An antibody Fv against a Shimazuella Hsp20 family protein

The starting design is an antibody Fv that sits on a patch of strands, loops and a short helix of a Shimazuella Hsp20 family protein, with its heavy chain making most of the contacts.

Target, possibly a single domain: MKKHNFSQVHELAKAFLGEDFFNEMGQISSSPPSEPIADVYHSRNEVIVVINLPGMENIHTVDFQVEDTDLKIKGSFESPYEAYESSLMERKRGVFERTIPLRDKVFQKYSSARYKKGVLELRYRKQPG

Starting Fv: VH: QVQLVQSGAEVKKPGSSVKVSCKASGGNSNINNISWVRQAPGQGLEWMGSINLLVEKTNYAQKFQGRVTITADESTSTAYMELSSLRSEDTAVYYCARRGFLGKMHWGQGTLVTVSS VL: DIQMTQSPSSVSASVGDRVTITCRASQGVGSKLNWYQQKPGKAPKLLIYAASKLQSGVPSRFSGSGSGTDFTLTISSLQPEDFATYYCQQRYKGYTFGQGTKVEIK

A model of the two together, with the target as the first chain:
Amino acid sequence: MKKHNFSQVHELAKAFLGEDFFNEMGQISSSPPSEPIADVYHSRNEVIVVINLPGMENIHTVDFQVEDTDLKIKGSFESPYEAYESSLMERKRGVFERTIPLRDKVFQKYSSARYKKGVLELRYRKQPG
Amino acid sequence: QVQLVQSGAEVKKPGSSVKVSCKASGGNSNINNISWVRQAPGQGLEWMGSINLLVEKTNYAQKFQGRVTITADESTSTAYMELSSLRSEDTAVYYCARRGFLGKMHWGQGTLVTVSS
Amino acid sequence: DIQMTQSPSSVSASVGDRVTITCRASQGVGSKLNWYQQKPGKAPKLLIYAASKLQSGVPSRFSGSGSGTDFTLTISSLQPEDFATYYCQQRYKGYTFGQGTKVEIK
């Protein structure tokens, strides 16, 4: 697969902006977010982790645990349609494992955990200090 | 390194009920998904039902529908299984298990329930 | 409920033998099938998950195959510690077990 005249554009950008700028642009656009994608929110007393896990019929197979200031989550994107013949398969499948930084120390036991509308919401209380 | 610790052995009369507890302790003490499985003496494993607090649903095996009630208390990290209208064939070891990654189960130590007249 | 039927109910074998246990589901379960080993007085131990994937710490002489309704657990060379009862379990709808297969020393 060949993109258009990238080397020509590259030389012009290098001449005008400098090589360090061009290298930094490449790093900034490096990789897509890890799966599953998530947001982390903070209040005075809580860290709230919101994780996109669409279509999880067996959400109970998702394992999540706090280690230090990180939330580790692992599981498998599984389909309830496994018994059917398929002709197109584009959805995420297979095992995932992600470490989600929380920034703050929290108690290991969540204060709430709920899965609704394809979203897993976890709430953890912050530790003092 | 979670541990599931179950309540002690019980002796019950036919027609009565039993409620077995299962407390999660240690590092990851999540009890958001608990299954109950029993094994009568010399018999195989028999799934009774499961609770999933993440989606607020309880699922019972057809054989036990109407006799079993599975509940959980997140604040105490404790799940419960209550079996009513006990018969002698309900004599078994009752296990709680937490489902994890790919449906792998982490088992409690078991609770012997003996039903005798 | 999905019914799981194991065959045989028991097998008498010697150390070094190849042992094959089959499991049939009453309806398709895809690859959502686990195999467990249970020794007397102990909770079951996971051997194979997702029909064919070997659990960490389980010896490579254990293997699983199949999908849909028909599944096989194979022990390629039976060892003294493998004398136990083996169960399949579907996790597609509920978590029903097969009736078990007892592997005994000949």
């Amino acid at each position: 697969m060949k993109k258009h005249n990238f080397s020509q554009v590259h030389e012009l950008a290098k001449a005008f902006l400098g090589e360090d700028f061009f290298n930094e642009m490449g790093q900034i656009s490096s990789s897509p977010p890890s799966e599953p994608i998530a947001d982390v929110y903070h209040s005075r007393n809580e860290v709230i982790v919101v994780i996109n896990l669409p279509g999880m019929e067996n959400i109970h197979t998702v394992d999540f645990q706090v280690e230090d200031t990180d939330l580790k989550i692992k599981g498998s994107f599984e389909s309830p349609y496994e018994a059917y013949e398929s002709s197109l398969m584009e959805r995420k499948r297979g095992v995932f494992e992600r470490t989600i930084p929380l920034r703050d120390k929290v108690f290991q036991k969540y204060s709430s955990a709920r899965y609704k509308k394809g979203v897993l919401e976890l709430r953890y209380r912050k530790q003092p200090g | 390194q979670v541990q599931l610790v179950q309540s002690g052995a019980e002796v019950k009369k036919p027609g009565s009920s039993v409620k077995v507890s299962c407390k999660a302790s240690g590092g990851n003490s999540n009890i958001n998904n608990i299954s109950w499985v029993r094994q009568a003496p010399g018999q195989g494993l028999e799934w009774m039902g499961s609770i999933n607090l993440l989606v607020e649903k309880t699922n019972y095996a057809q054989k036990f529908q109407g006799r079993v009630t599975i509940t959980a208390d997140e604040s105490t990290s404790t799940a419960y299984m209550e079996l009513s209208s006990l018969r002698s064939e309900d004599t078994a070891v009752y296990y709680c298990a937490r489902r994890g990654f790919l449906g792998k189960m982490h088992w409690g130590q078991g609770t012997l329930v003996t039903v005798s007249s | 409920d999905i019914q799981m039927t194991q065959s045989p109910s028991s097998v008498s074998a010697s150390v070094g033998d190849r042992v094959t246990i089959t499991c049939r589901a009453s309806q398709g379960v895809g690859s959502k099938l686990n195999w467990y080993q249970q020794k007397p007085g102990k909770a079951p131990k996971l051997l194979i998950y997702a029909a064919s994937k070997l659990q960490s710490g389980v010896p490579s002489r254990f293997s699983g195959s199949g999908s849909g309704t028909d599944f096989t657990l194979t022990i390629s060379s039976l060892q003294p510690e493998d004398f136990a009862t083996y169960y399949c379990q579907q996790r597609y709808k509920g978590y029903t077990f097969g009736q078990g297969t007892k592997v005994e020393i000949k």

Nothing here was measured; all structures and outcomes are computed predictions. Numbering runs sequentially along each chain.

Heavy-chain CDR-H1 meets the target's D63, F64 and Y110, CDR-H2 lies against A113 to Y115, and the framework reaches K109 and R114. In CDR-H3, F101 rests on the target's K74, G75 and V95. Both chains touch target H60, and light-chain R91 pairs with target E78.

1. Heavy-chain L102->R with light-chain Y92->T lowers predicted affinity. The leucine only grazed the target's T61, S76 and E78, and the tyrosine P80. The variant has no reliable pose, so contacts cannot explain the loss.

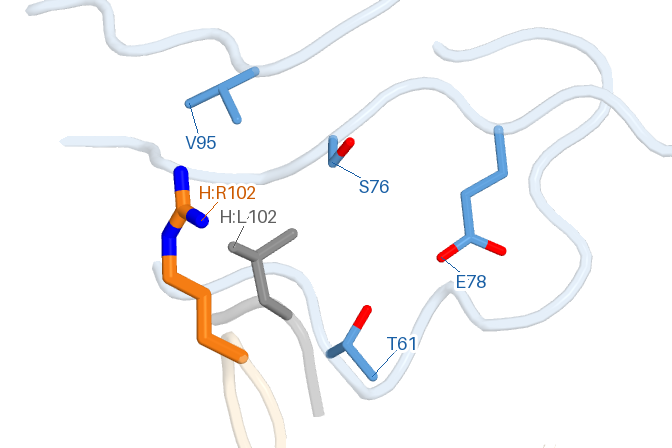
Heavy-chain L102->R near target T61, S76 and E78, with the old side chain gray, the new orange and target residues blue. Dashes in these pictures mark polar contacts in a single prediction; the text follows the consensus of the predictions, so the two can differ.

2. With heavy-chain I31->T and light-chain R91->T, the modelled interaction gets weaker. I31 hardly touched target Y110, whereas R91 made a salt bridge with target E78 that threonine cannot replace. That may be the cost, but the new pose is uncertain.

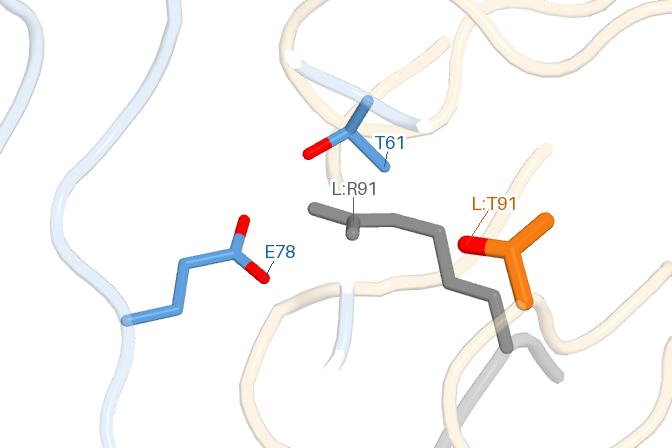
Light-chain R91->T, overlaid on the earlier pose, near target T61 and E78.

3. Heavy-chain N30->F and G103->R are together expected to reduce affinity. N30 lay against target Y110, and G103 brushed T61. Both replacements are much bulkier and could crowd the interface, though no dependable pose shows this.

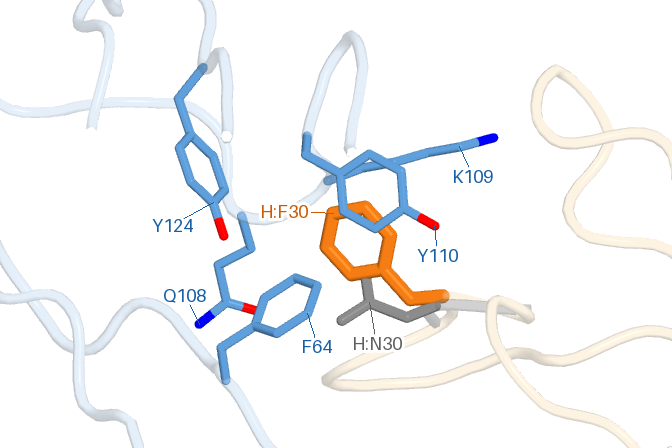
Heavy-chain N30->F, overlaid on the earlier pose, near target F64, K109 and Y110.

4. Heavy-chain N32->R raises predicted affinity and becomes the running best. This CDR-H1 asparagine scarcely reached the target's F64 and Y110. Arginine packs against both, hydrogen-bonds to the F64 backbone and forms a salt bridge with D63. Its length and charge apparently outweigh the loss of heavy-chain E56 and E74 contacts with target R114.

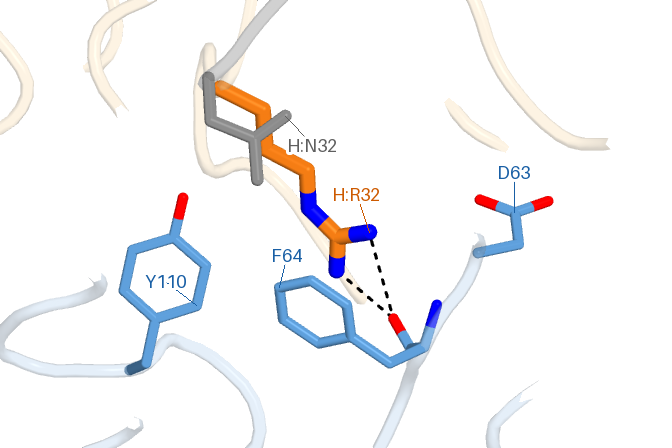
Heavy-chain N32->R with target D63, F64 and Y110.

5. Predicted affinity is far lower with heavy-chain V55->Y and F101->L. Valine sat against target Y115, and phenylalanine covered K74, G75 and V95. Leucine may fill that surface less well than a flat ring, or tyrosine may be too large; without a reliable pose, neither can be singled out.

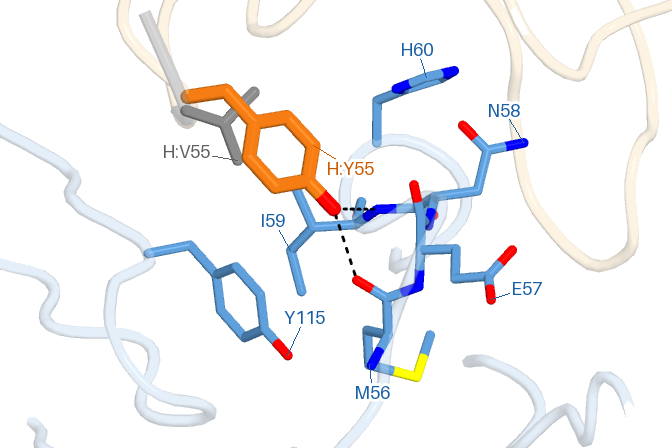
Heavy-chain V55->Y near target I59, H60 and Y115.

6. Heavy-chain R32->Q with V55->I weakens the modelled interaction. Isoleucine still contacts target Y115, and glutamine still lies against F64 and Y110, but the D63 salt bridge and the hydrogen bond to the F64 backbone disappear. Alongside round 4, this suggests that arginine contributes more than packing.

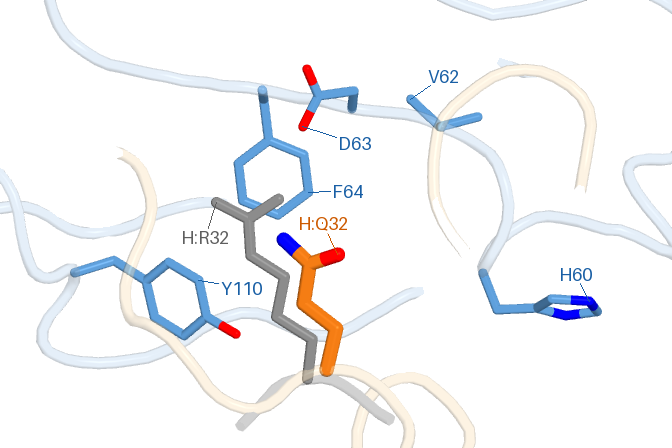
Heavy-chain R32->Q with target D63, F64 and Y110.

7. Combining heavy-chain G100->L with light-chain Y95->F is expected to reduce affinity. Glycine skimmed the target's H60, T61 and D63; leucine merely grazes T61, and heavy-chain L102 loses its backbone hydrogen bond there. Phenylalanine, lacking the hydroxyl, loses tyrosine's hydrogen bond and packing with H60. Disturbing the glycine's backbone geometry may matter, but the mutations are not separated.

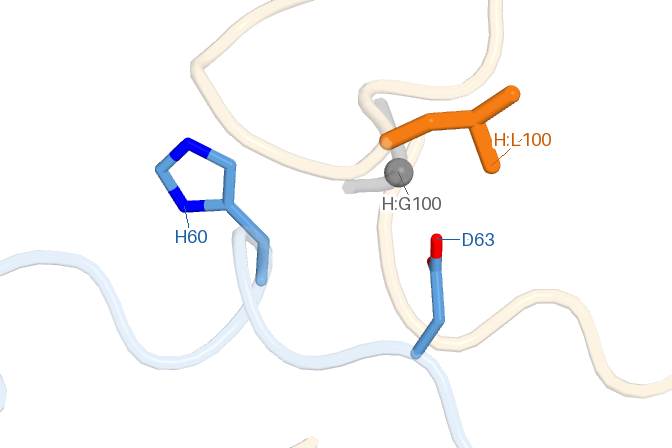
Heavy-chain G100->L near target H60 and D63.

8. The modelled interaction gets much weaker with heavy-chain G27->S and L54->A. G27 only brushed target Q108, while L54 nestled against I59, F64 and A113 and paired its backbone with Y115. The variant cannot be placed with confidence, leaving the responsible mutation unknown.

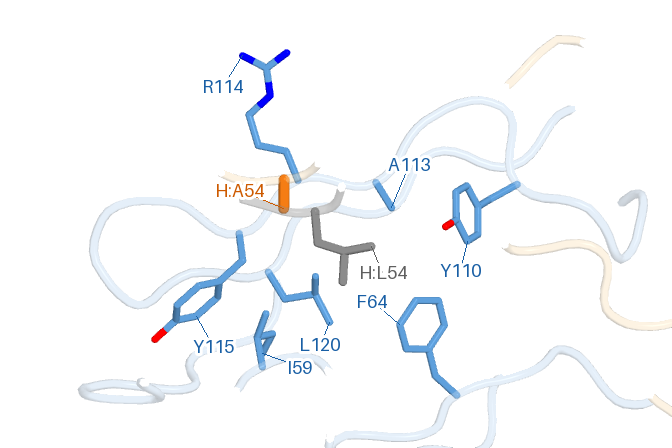
Heavy-chain L54->A, overlaid on the earlier pose, near target I59, F64, A113 and Y115.

9. Heavy-chain N52->I and G103->D are expected to enhance affinity, and both join the running best. Neither old residue did more than graze the target. Isoleucine now packs against target H60, while aspartate hydrogen-bonds to it and touches T61. A histidine ring suits both nonpolar contact and a carboxylate partner, so either mutation could contribute.

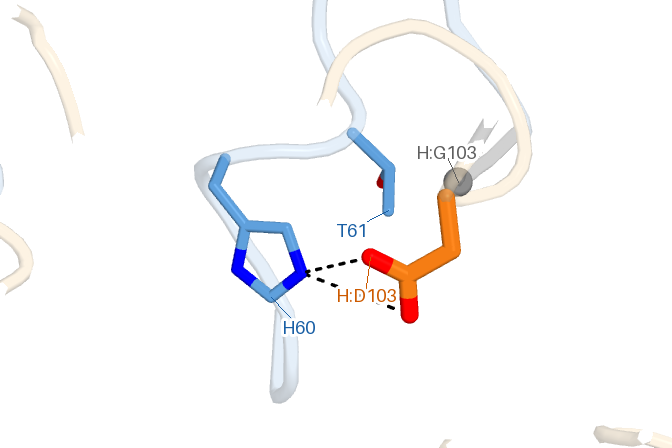
Heavy-chain G103->D with target H60 and T61.

10. Predicted affinity is lower for heavy-chain N28->A with light-chain R91->Y. In the running best, N28 lightly touches the target's F64, Q65 and Q108, and R91 only skirts T61 and E78. Alanine settles against Q108 and tyrosine makes a backbone hydrogen bond to H60, but the pose shifts. Heavy-chain R99 gains a salt bridge with D63 while F101 and E74 lose backbone hydrogen bonds, apparently a poor trade.

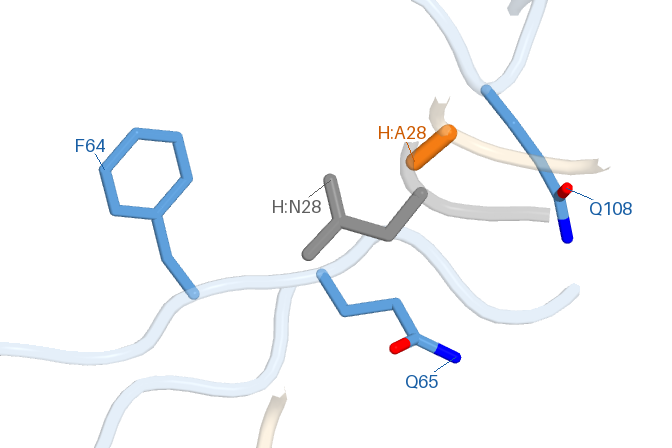
Heavy-chain N28->A with target F64, Q65 and Q108.

11. With heavy-chain L54->A and light-chain Y95->I, the modelled interaction gets stronger, and both are carried forward. Alanine gives up the target's I59 and L120 but keeps A113 and the backbone bond with Y115. Isoleucine loses tyrosine's hydrogen bond to H60, and light-chain K32 gains packing on E78. These contacts do not readily explain the improvement. Since alanine is tolerated here, round 8 may reflect G27->S or the different background.

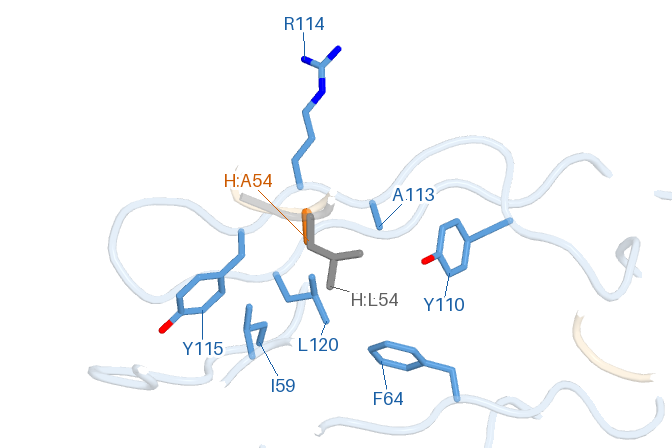
Heavy-chain L54->A with target I59, A113, Y115 and L120.

12. Heavy-chain N30->E alone makes predicted affinity far lower. Glutamate retains asparagine's packing on the target's K109 and Y110 and its hydrogen bond to the Y110 backbone, although heavy-chain A54 loses contact with A113. So small a change hardly explains the drop; partly burying a charge may be costly, even beside a lysine.

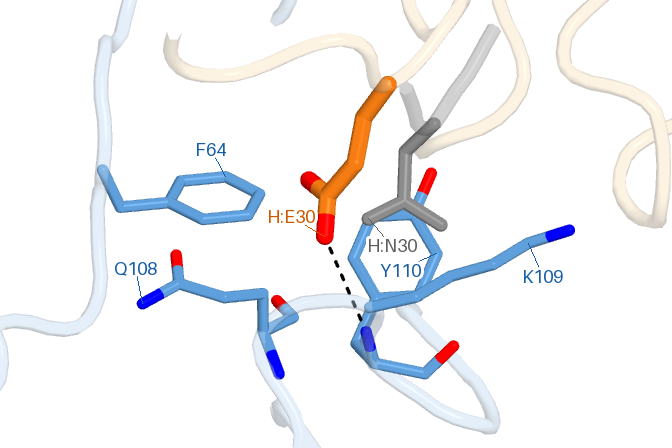
Heavy-chain N30->E with target K109 and Y110.

13. Heavy-chain G100->S with F101->R is expected to reduce affinity sharply. G100 barely met the target, but F101 covered K74, G75 and V95 and made backbone hydrogen bonds with T61 and D63. No trustworthy pose emerges. Losing the ring, as in round 5, is a plausible cause, and arginine would also bring positive charge near K74.

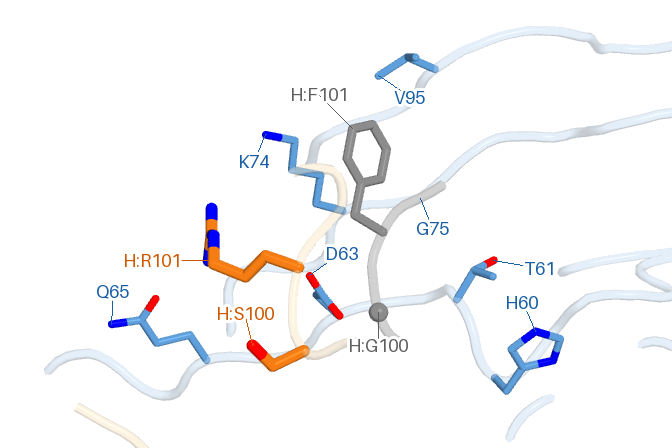
Heavy-chain G100->S and F101->R, overlaid on the earlier pose, near target T61, D63, K74 and V95.

14. Heavy-chain S29->W with N30->D leaves the modelled interaction much weaker. Serine grazed target K109; tryptophan makes a backbone hydrogen bond to Y110. Aspartate stays on Y110 but loses K109, and heavy-chain F101 loses its backbone bonds with T61 and D63. The result fits round 12's apparent dislike of acid at position 30, though tryptophan's bulk may contribute.

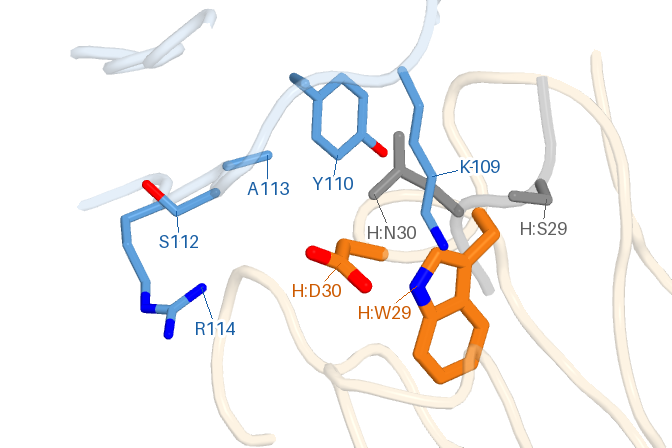
Heavy-chain S29->W and N30->D near target K109 and Y110, with the old binder overlaid on the new pose.

The overall best comes from round 11 and carries heavy-chain N32->R, N52->I, L54->A and G103->D with light-chain Y95->I. Its predicted affinity is far higher than the start's, with moderate confidence in the modelled interface.

Final Fv: VH: QVQLVQSGAEVKKPGSSVKVSCKASGGNSNIRNISWVRQAPGQGLEWMGSIILAVEKTNYAQKFQGRVTITADESTSTAYMELSSLRSEDTAVYYCARRGFLDKMHWGQGTLVTVSS VL: DIQMTQSPSSVSASVGDRVTITCRASQGVGSKLNWYQQKPGKAPKLLIYAASKLQSGVPSRFSGSGSGTDFTLTISSLQPEDFATYYCQQRYKGITFGQGTKVEIK

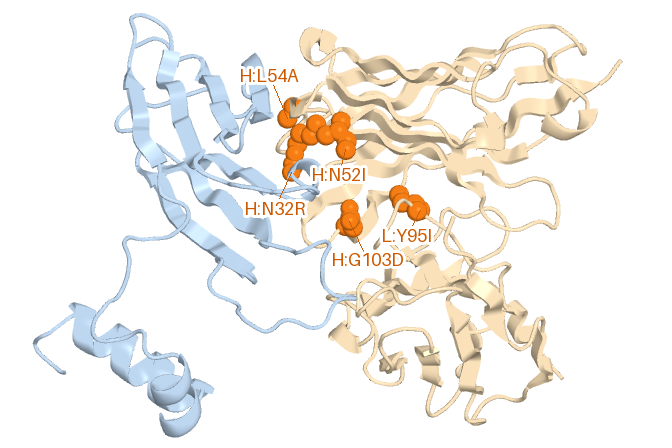
The final complex, with the target pale blue, the binder pale orange and side chains that differ from the start as orange spheres.

For this target, the predictions favor a long, positive side chain at heavy-chain 32 for target D63 and Y110, and a neutral asparagine at 30 beside K109 and Y110. Evidence from paired mutations also favors heavy-chain F101 over the target's K74, G75 and V95, nonpolar I52 and acidic D103 around H60, and light-chain R91 near E78. Alanine suffices at heavy-chain 54, whose backbone pairs with target Y115. The main thing to avoid is an acid at heavy-chain 30; more tentatively, avoid removing the ring at 101 or replacing the glycines at 27 and 100.